The target is a PhnB-like domain-containing protein from the Terrabacteria group.

Target sequence: MRTLEACLHFDGNCREVLDFYRSVFGGDHLILQTFGDGSPDMVVPESEHHKIMHATLNVGDGILMGSDIPTNMADCIRLSLVVGNNISLSYSPPSKADTNELFAKLSARDKVTMPPREIFWGTYFGTCTDRFGIHWQLNCNPSQG

Starting binder: SPKFYVVRIAPDQLVIYHGGILRLYRLTREEAARLKNDEDIRRFIASELRREGVNGTVYVLPPKRQ

Computed backbone of the complex, before any changes:
Amino acid sequence: MRTLEACLHFDGNCREVLDFYRSVFGGDHLILQTFGDGSPDMVVPESEHHKIMHATLNVGDGILMGSDIPTNMADCIRLSLVVGNNISLSYSPPSKADTNELFAKLSARDKVTMPPREIFWGTYFGTCTDRFGIHWQLNCNPSQG
Amino acid sequence: SPKFYVVRIAPDQLVIYHGGILRLYRLTREEAARLKNDEDIRRFIASELRREGVNGTVYVLPPKRQ
Repeated sequence: MRTLEACLHFDGNCREVLDFYRSVFGGDHLILQTFGDGSPDMVVPESEHHKIMHATLNVGDGILMGSDIPTNMADCIRLSLVVGNNISLSYSPPSKADTNELFAKLSARDKVTMPPREIFWGTYFGTCTDRFGIHWQLNCNPSQG
Repeated sequence: SPKFYVVRIAPDQLVIYHGGILRLYRLTREEAARLKNDEDIRRFIASELRREGVNGTVYVLPPKRQ
């Protein structure tokens, strides 16, 4: 069966965000390609060569993807970045301890959270928003893990 | 003409970038075994695009692992 992958869009800070997620999730497979790496055939201003064309990070059994929205790229699908609250990324750590650790690393100090706690049917569940505005749901089912 | 930038991020996985669009292309076991180098990948993706009526240029980039 094919998998679903999230792709996050940024306005220039994709490298910083994916580096942060690598530090949080511990992945060894962060790949970052810049617009400059597509040179000489990439048609973007030199000032944007450092921005991320695409990035991938293994997170658990899945892949998290990211990209910076280029400014002034003529043949680009036009994207207007809006950071909203209508999407959350759901992740299932293998233990309550891992869930607590991830929550502490991900949650931003000034954002509304629901710290992980046991809820019905043995699920250990919490939610947070990180400092880049990404919403997370962390859930652990101890019987799977 | 449209430009496609391809990186092999794993033996069975390609990432294709085109004008703000990213997609993960999962290779079959047979395809992964056949695509041995960058030129194999370039021809494979160019052929797939041509079958869809797209006459684009394909660039294969080495993965920049961090």

All structures and binding outcomes here come from computation, not from experiment.

## Trial 1: Position 5

What does Tyr5His do to the starting binder? It is predicted to be helpful, and the variant becomes the incumbent. Histidine keeps tyrosine's contacts with target Gly38, Met42 and Met53, but hydrogen-bonds to Ser39 instead of the Asp41 and Met42 backbone. The shorter ring probably suits this loop, although binder Lys3 loses a hydrogen bond.

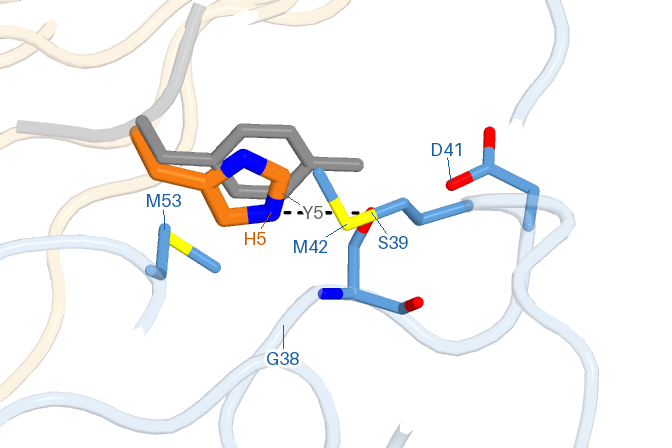
Tyr5His beside target Gly38, Ser39, Asp41, Met42 and Met53, with the old side chain gray, the new one orange and target residues blue. Only one of the repeated predictions is pictured each time, with dashes for its possible hydrogen bonds; only those that persist from model to model count as bonds in the text.

## Trial 2: Lysine at 62

How does Pro62Lys fare? It is predicted to be harmless, with no gain, so the incumbent stays. This loop position hydrogen-bonds to target Gln33 through its backbone, which lysine does too.

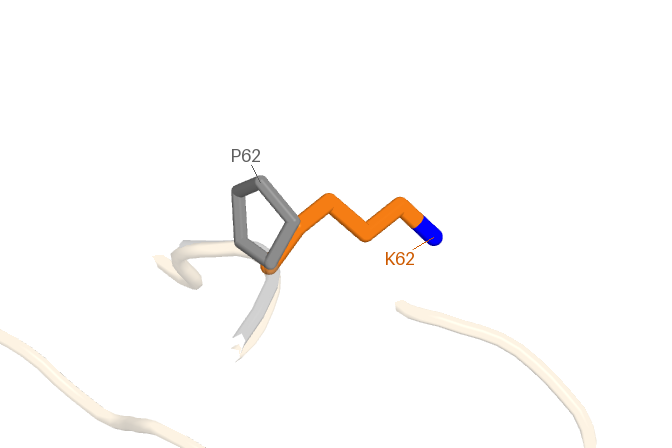
Pro62Lys, with no target residue near enough to draw.

## Trial 3: Glutamate at 62

And the opposite charge, Pro62Glu? This too is predicted to be harmless and is not kept. The backbone bond to target Gln33 survives again, suggesting that the side chain matters little.

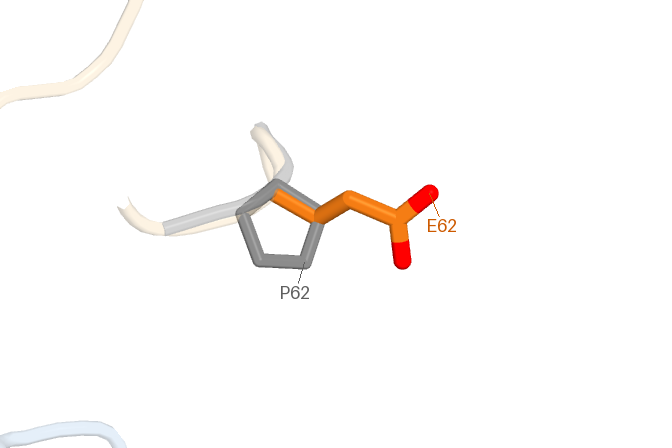
Pro62Glu, with no target residue close enough to show.

## Trial 4: Strand, helix and tail

What comes of Val7Thr/Asp38Pro/Pro62Lys/Arg65Ile? The set is predicted to be helpful, and all four mutations carry forward. Threonine fits against target Gln33 and His54 as valine did, while its hydroxyl adds a hydrogen bond to His54. Binder Ile65 retains the contact with target Ile31, and Pro38 makes no lasting contact. The new bond is a plausible cause, but it was not tested alone.

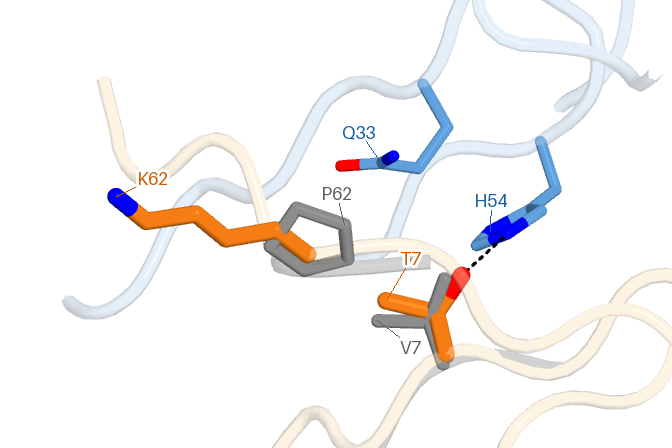
Val7Thr and Pro62Lys, with target Gln33 and His54.

## Trial 5: Positions 21, 26 and 59

Does Ile21Gln/Arg26Phe/Tyr59Trp change the picture? It is predicted to be harmful. Gln21 lets go of target Ile77, and Phe26 cannot reproduce arginine's salt bridge to target Glu5 or hydrogen bond to Thr3. Trp59 reaches target Pro40 but drops the hydrogen bond to Asp41. Any of these losses could contribute.

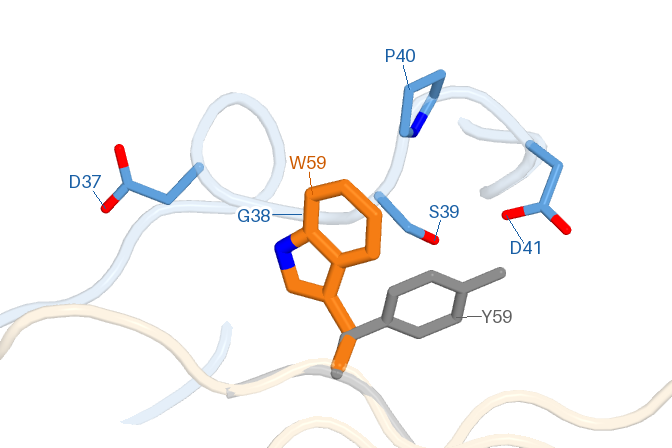
Tyr59Trp beside the target stretch from Asp37 to Asp41.

## Trial 6: Positions 17 and 26

Are the conservative swaps Tyr17Trp/Arg26Lys tolerated? The pair is predicted to be harmful. Trp17 stays against target Phe35, Met42 and Met53, trading Met73 for Pro70 and Cys76. Lys26 keeps the charge yet loses both target Thr3 and Glu5, so arginine's reach and forked tip may matter.

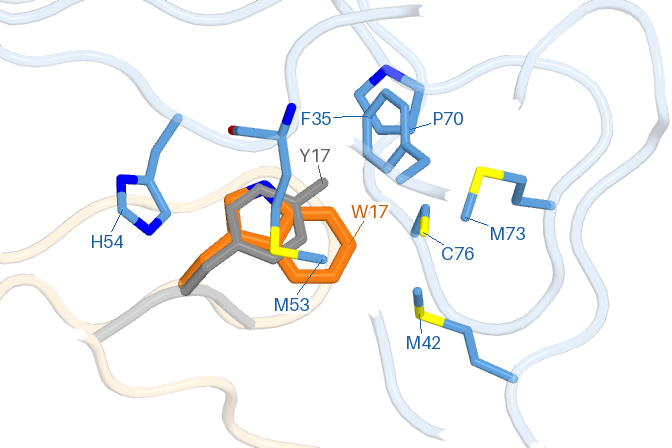
Tyr17Trp among target Phe35, Met42, Met53, His54, Pro70, Met73 and Cys76.

## Trial 7: Positions 24 and 63

What about Leu24Met/Pro63Ala? These mutations are predicted to be harmless, leaving the incumbent in place. Met24 still lies against target Glu5 and exchanges Met65 for Ile63, while Ala63 still meets target Ile31. Similar nonpolar contacts apparently serve equally well.

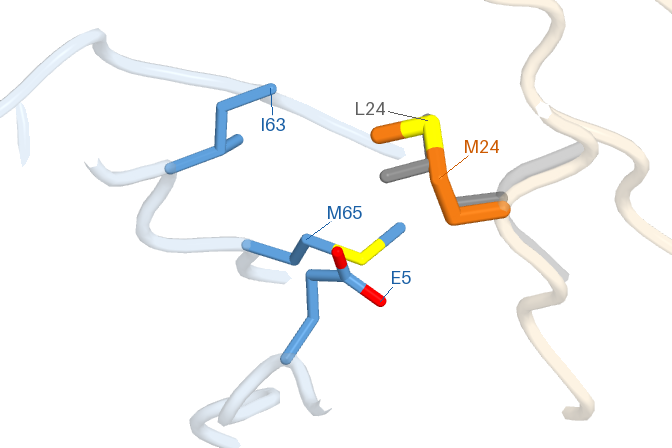
Leu24Met with target Glu5, Ile63 and Met65.

## Trial 8: Positions 24 and 66

How does Leu24Glu/Gln66Tyr compare? It is predicted to be very harmful. Glu24 replaces a nonpolar contact with a negative charge beside target Glu5, which likely repels it, and neighboring binder Arg26 loses its bond to target Thr3. Tyr66 preserves its backbone bonds but gives up glutamine's hydrogen bond to target Arg15.

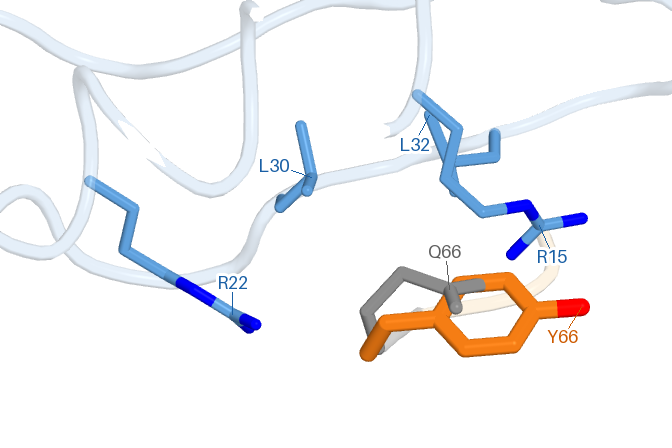
Gln66Tyr with target Arg15, Arg22, Leu30 and Leu32.

## Trial 9: Positions 5, 17, 20 and 64

Where does His5Met/Tyr17Leu/Gly20Tyr/Lys64Tyr lead? The combination is predicted to be very harmful, and the binder can no longer be placed reliably. It removes two rings that lay against target Met42 and Met53, along with the charge that paired with Asp37. Without a trustworthy structure, blame cannot be assigned.

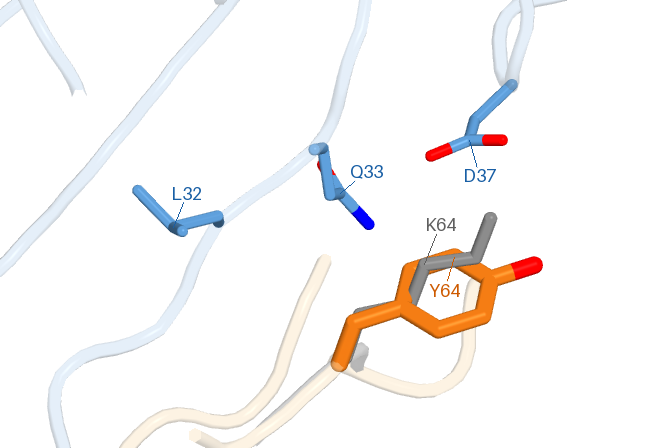
Lys64Tyr with target Leu32, Gln33 and Asp37.

## Trial 10: Positions 9, 13 and 19

What happens with Ile9Leu/Gln13Phe/Gly19Met? The trio is predicted to be very harmful. Leu9 keeps target Ile31 and Thr56, Phe13 meets Ile63, and Met19 trades a backbone bond to Ile77 for contact with Asp75. Binder Val15 and Tyr17 each lose a target methionine. These modest shifts do not readily explain so large a drop.

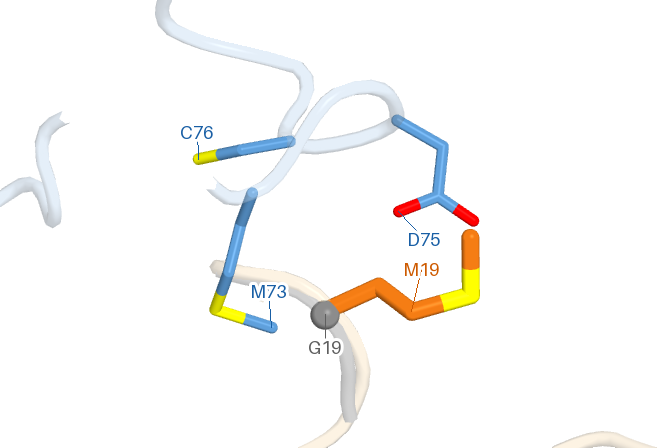
Gly19Met near target Met73, Asp75 and Cys76.

## Trial 11: Positions 19, 24, 26 and 61

What is the effect of Gly19His/Leu24Asn/Arg26Glu/Leu61Phe? It is predicted to be very harmful, with no dependable binding arrangement. In the incumbent, Leu24 and Arg26 both meet target Glu5. Making one polar and reversing the other's charge could spoil that site, though the other mutations may share responsibility.

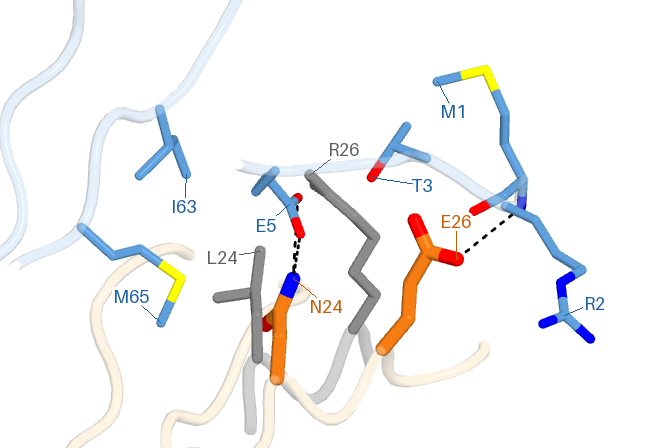
Arg26Glu and Leu24Asn with target Met1, Arg2, Thr3, Glu5, Ile63 and Met65.

## Trial 12: Position 64

Does the single mutation Lys64Met matter? It is predicted to be harmful. Methionine keeps the backbone bonds to target Leu32 and Gln33 but loses the salt bridge and contact with Asp37. Since the two side chains are similar in size, the missing positive charge is the likely cause.

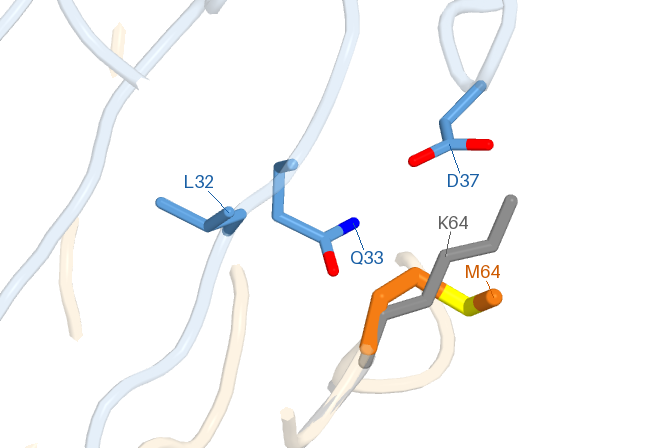
Lys64Met with target Leu32, Gln33 and Asp37.

## Trial 13: Positions 5, 19, 21 and 66

How does His5Phe/Gly19Pro/Ile21Phe/Gln66Arg perform? The set is predicted to be harmful. Phe5 cannot make histidine's hydrogen bonds to target Ser39, and positions 19 and 21 both release target Ile77. Arg66 gains a salt bridge to target Asp19 but sits near the positive Arg15 and Arg22, which may cancel the benefit.

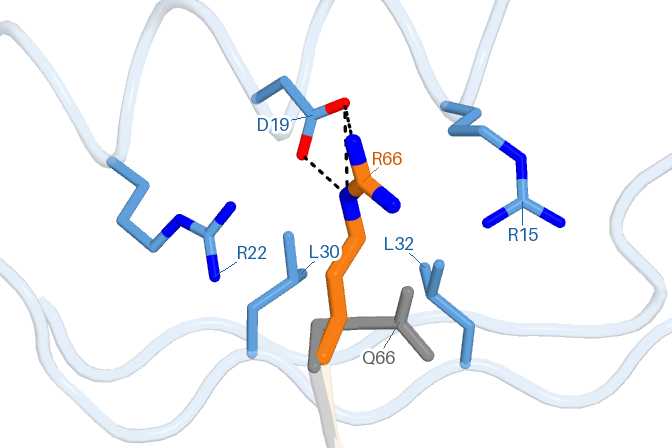
Gln66Arg among target Arg15, Asp19, Arg22, Leu30 and Leu32.

## Trial 14: Positions 20, 22 and 61

What follows from Gly20Tyr/Leu22Ser/Leu61Lys? The result is predicted to be very harmful, and the binder's placement becomes uncertain. Leu22 had covered target Cys7, His54, Met65 and Ser67, a patch that small, polar serine would probably leave unfilled. Gly20Tyr also appeared in trial 9, so it is another suspect.

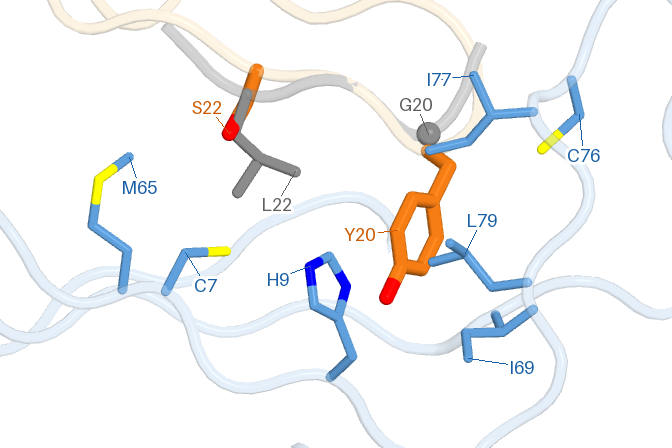
Gly20Tyr and Leu22Ser, laid onto the earlier design's pose, with target Cys7, His9, Met65, Ile69, Cys76, Ile77 and Leu79.

## Trial 15: Two tryptophans

How is Tyr17Trp/Gly20Trp received? The pair is predicted to be harmful. Trp17 keeps tyrosine's partners, and Trp20 reaches target Ile69, Met73, Ile77 and Leu79. However, binder Gly19 and Ile21 lose target Ile77, and Leu22 loses Ser67. The added bulk may displace its neighbors.

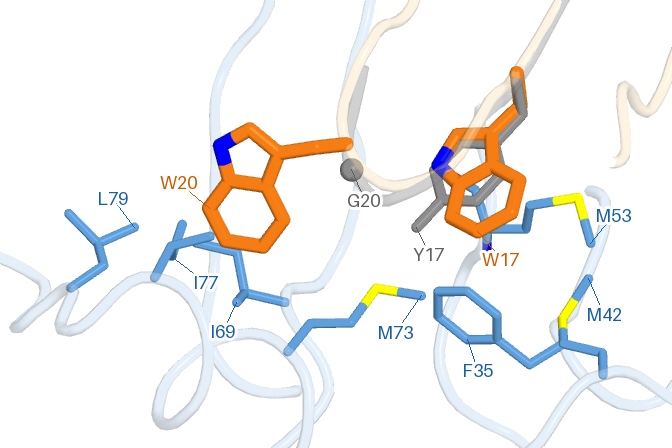
Tyr17Trp and Gly20Trp with target Phe35, Met42, Met53, Ile69, Met73, Ile77 and Leu79.

## Trial 16: Positions 3, 17, 19 and 63

What does Lys3Gln/Tyr17Trp/Gly19His/Pro63Ile bring? It is predicted to be very harmful. Gln3 adds hydrogen bonds to target Asp41 and Val43, but His19 loses the bond to Ile77 and Ile63 only grazes target Ile31. Binder Lys64 also loses its backbone bonds to target Leu32 and Gln33, so a loosened tail may outweigh the gains.

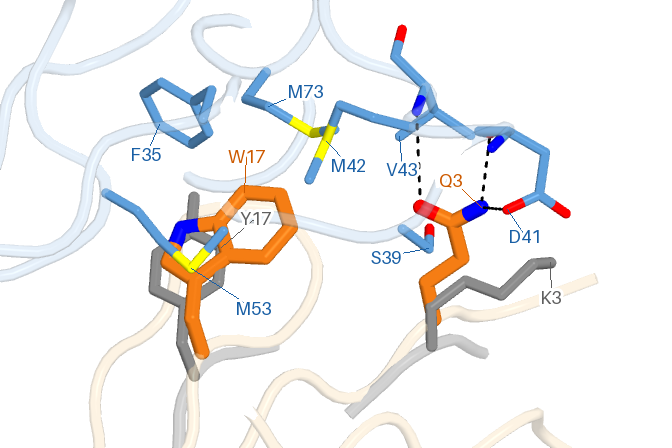
Tyr17Trp and Lys3Gln with target Phe35, Ser39, Asp41, Met42, Val43, Met53 and Met73.

## Trial 17: Positions 13 and 61

How does Gln13Asn/Leu61Phe turn out? This pair is predicted to be very harmful. Position 13 hardly meets the target either way, whereas Phe61 moves from target Asp37 and Met53 to Gln33, Gly38 and Ser39. Binder Thr7, Lys62 and Lys64 all lose interactions with target Gln33, suggesting that the ring disrupts that site.

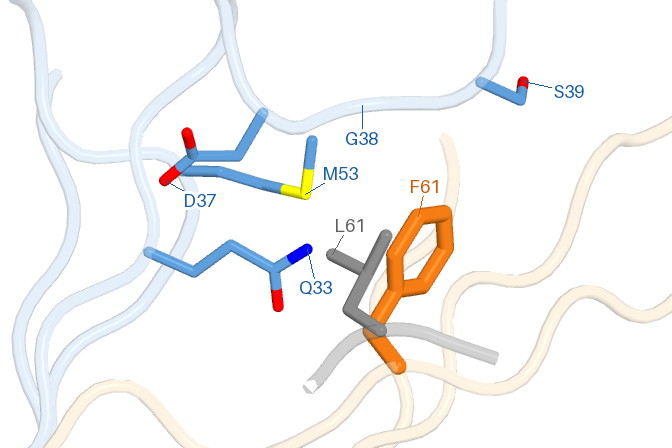
Leu61Phe with target Gln33, Asp37, Gly38, Ser39 and Met53.

## Trial 18: Positions 3 and 56

What about Lys3Leu/Gly56Ala? The pair is predicted to be helpful and gives a new incumbent. Lysine touched only target Asp41, while leucine also covers Ser39 and Met42. Binder Tyr59 gains target Gly38 and Pro40, though it and His5 each lose a hydrogen bond. Broader nonpolar contact may explain the gain, or Ala56, away from the target, may steady the fold.

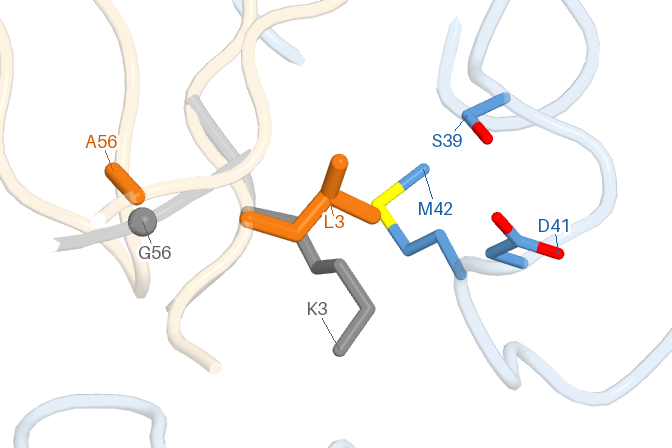
Lys3Leu and Gly56Ala, with target Ser39, Asp41 and Met42.

## Trial 19: Positions 19, 20 and 29

What results from Gly19Met/Gly20Thr/Arg29Pro? The trio is predicted to be helpful and is kept. Met19 gives up the backbone bond to target Ile77 and rests against Met73, while Thr20 meets both. Pro29 has no steady target partner. Moderate side chains may suit this nonpolar patch, but Gly19Met also appeared in trial 10, so context seems to matter.

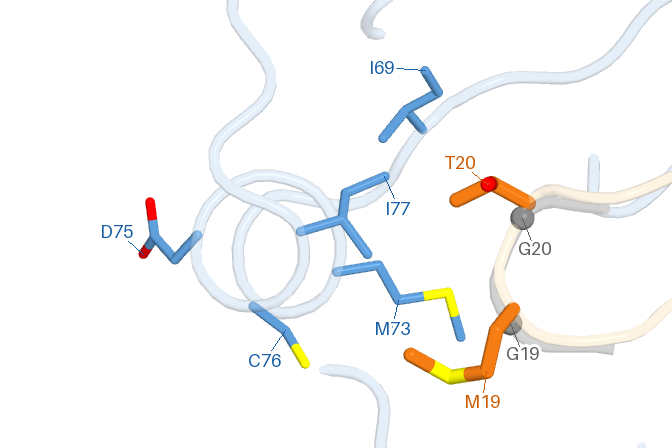
Gly20Thr and Gly19Met with target Ile69, Met73, Asp75, Cys76 and Ile77.

## What the target wants

The best design combines the mutations of trials 1, 4, 18 and 19. It is predicted to bind far better than the start, with a confidently modelled interface.

Final binder: SPLFHVTRIAPDQLVIYHMTILRLYRLTPEEAARLKNPEDIRRFIASELRREGVNATVYVLKPKIQ

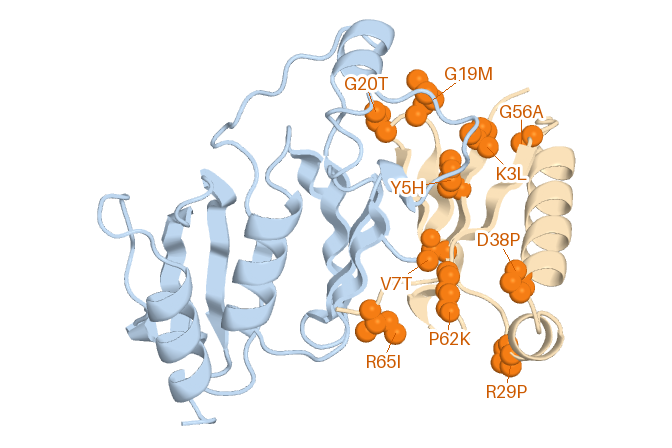
The final complex, with the target pale blue, the binder pale orange and side chains that differ from the start as orange spheres.

The predictions favor nonpolar coverage of the target's strands by binder Ile9, Val15, Leu22 and leucine or methionine at 24, with Thr7 hydrogen-bonding to target His54. Around target Met42 and Met53, they favor binder Leu3, His5, Tyr17 and Leu61. Binder Met19 and Thr20 suit the patch at target Met73 and Ile77.

Positive charges are favored at binder Arg26, facing target Glu5, and Lys64, facing target Asp37. The tail's backbone should stay bonded to target Leu30, Leu32 and Gln33, while the side chain at binder position 62 can vary.

The predictions argue against removing either salt bridge, placing an acid near target Glu5 or shrinking binder Leu22. Every variant with Trp17, a large ring at 20 or Phe61 also fared worse. Apart from the results for His5, position 62 and Lys64, these preferences rest on grouped mutations or modelled contacts and are less certain.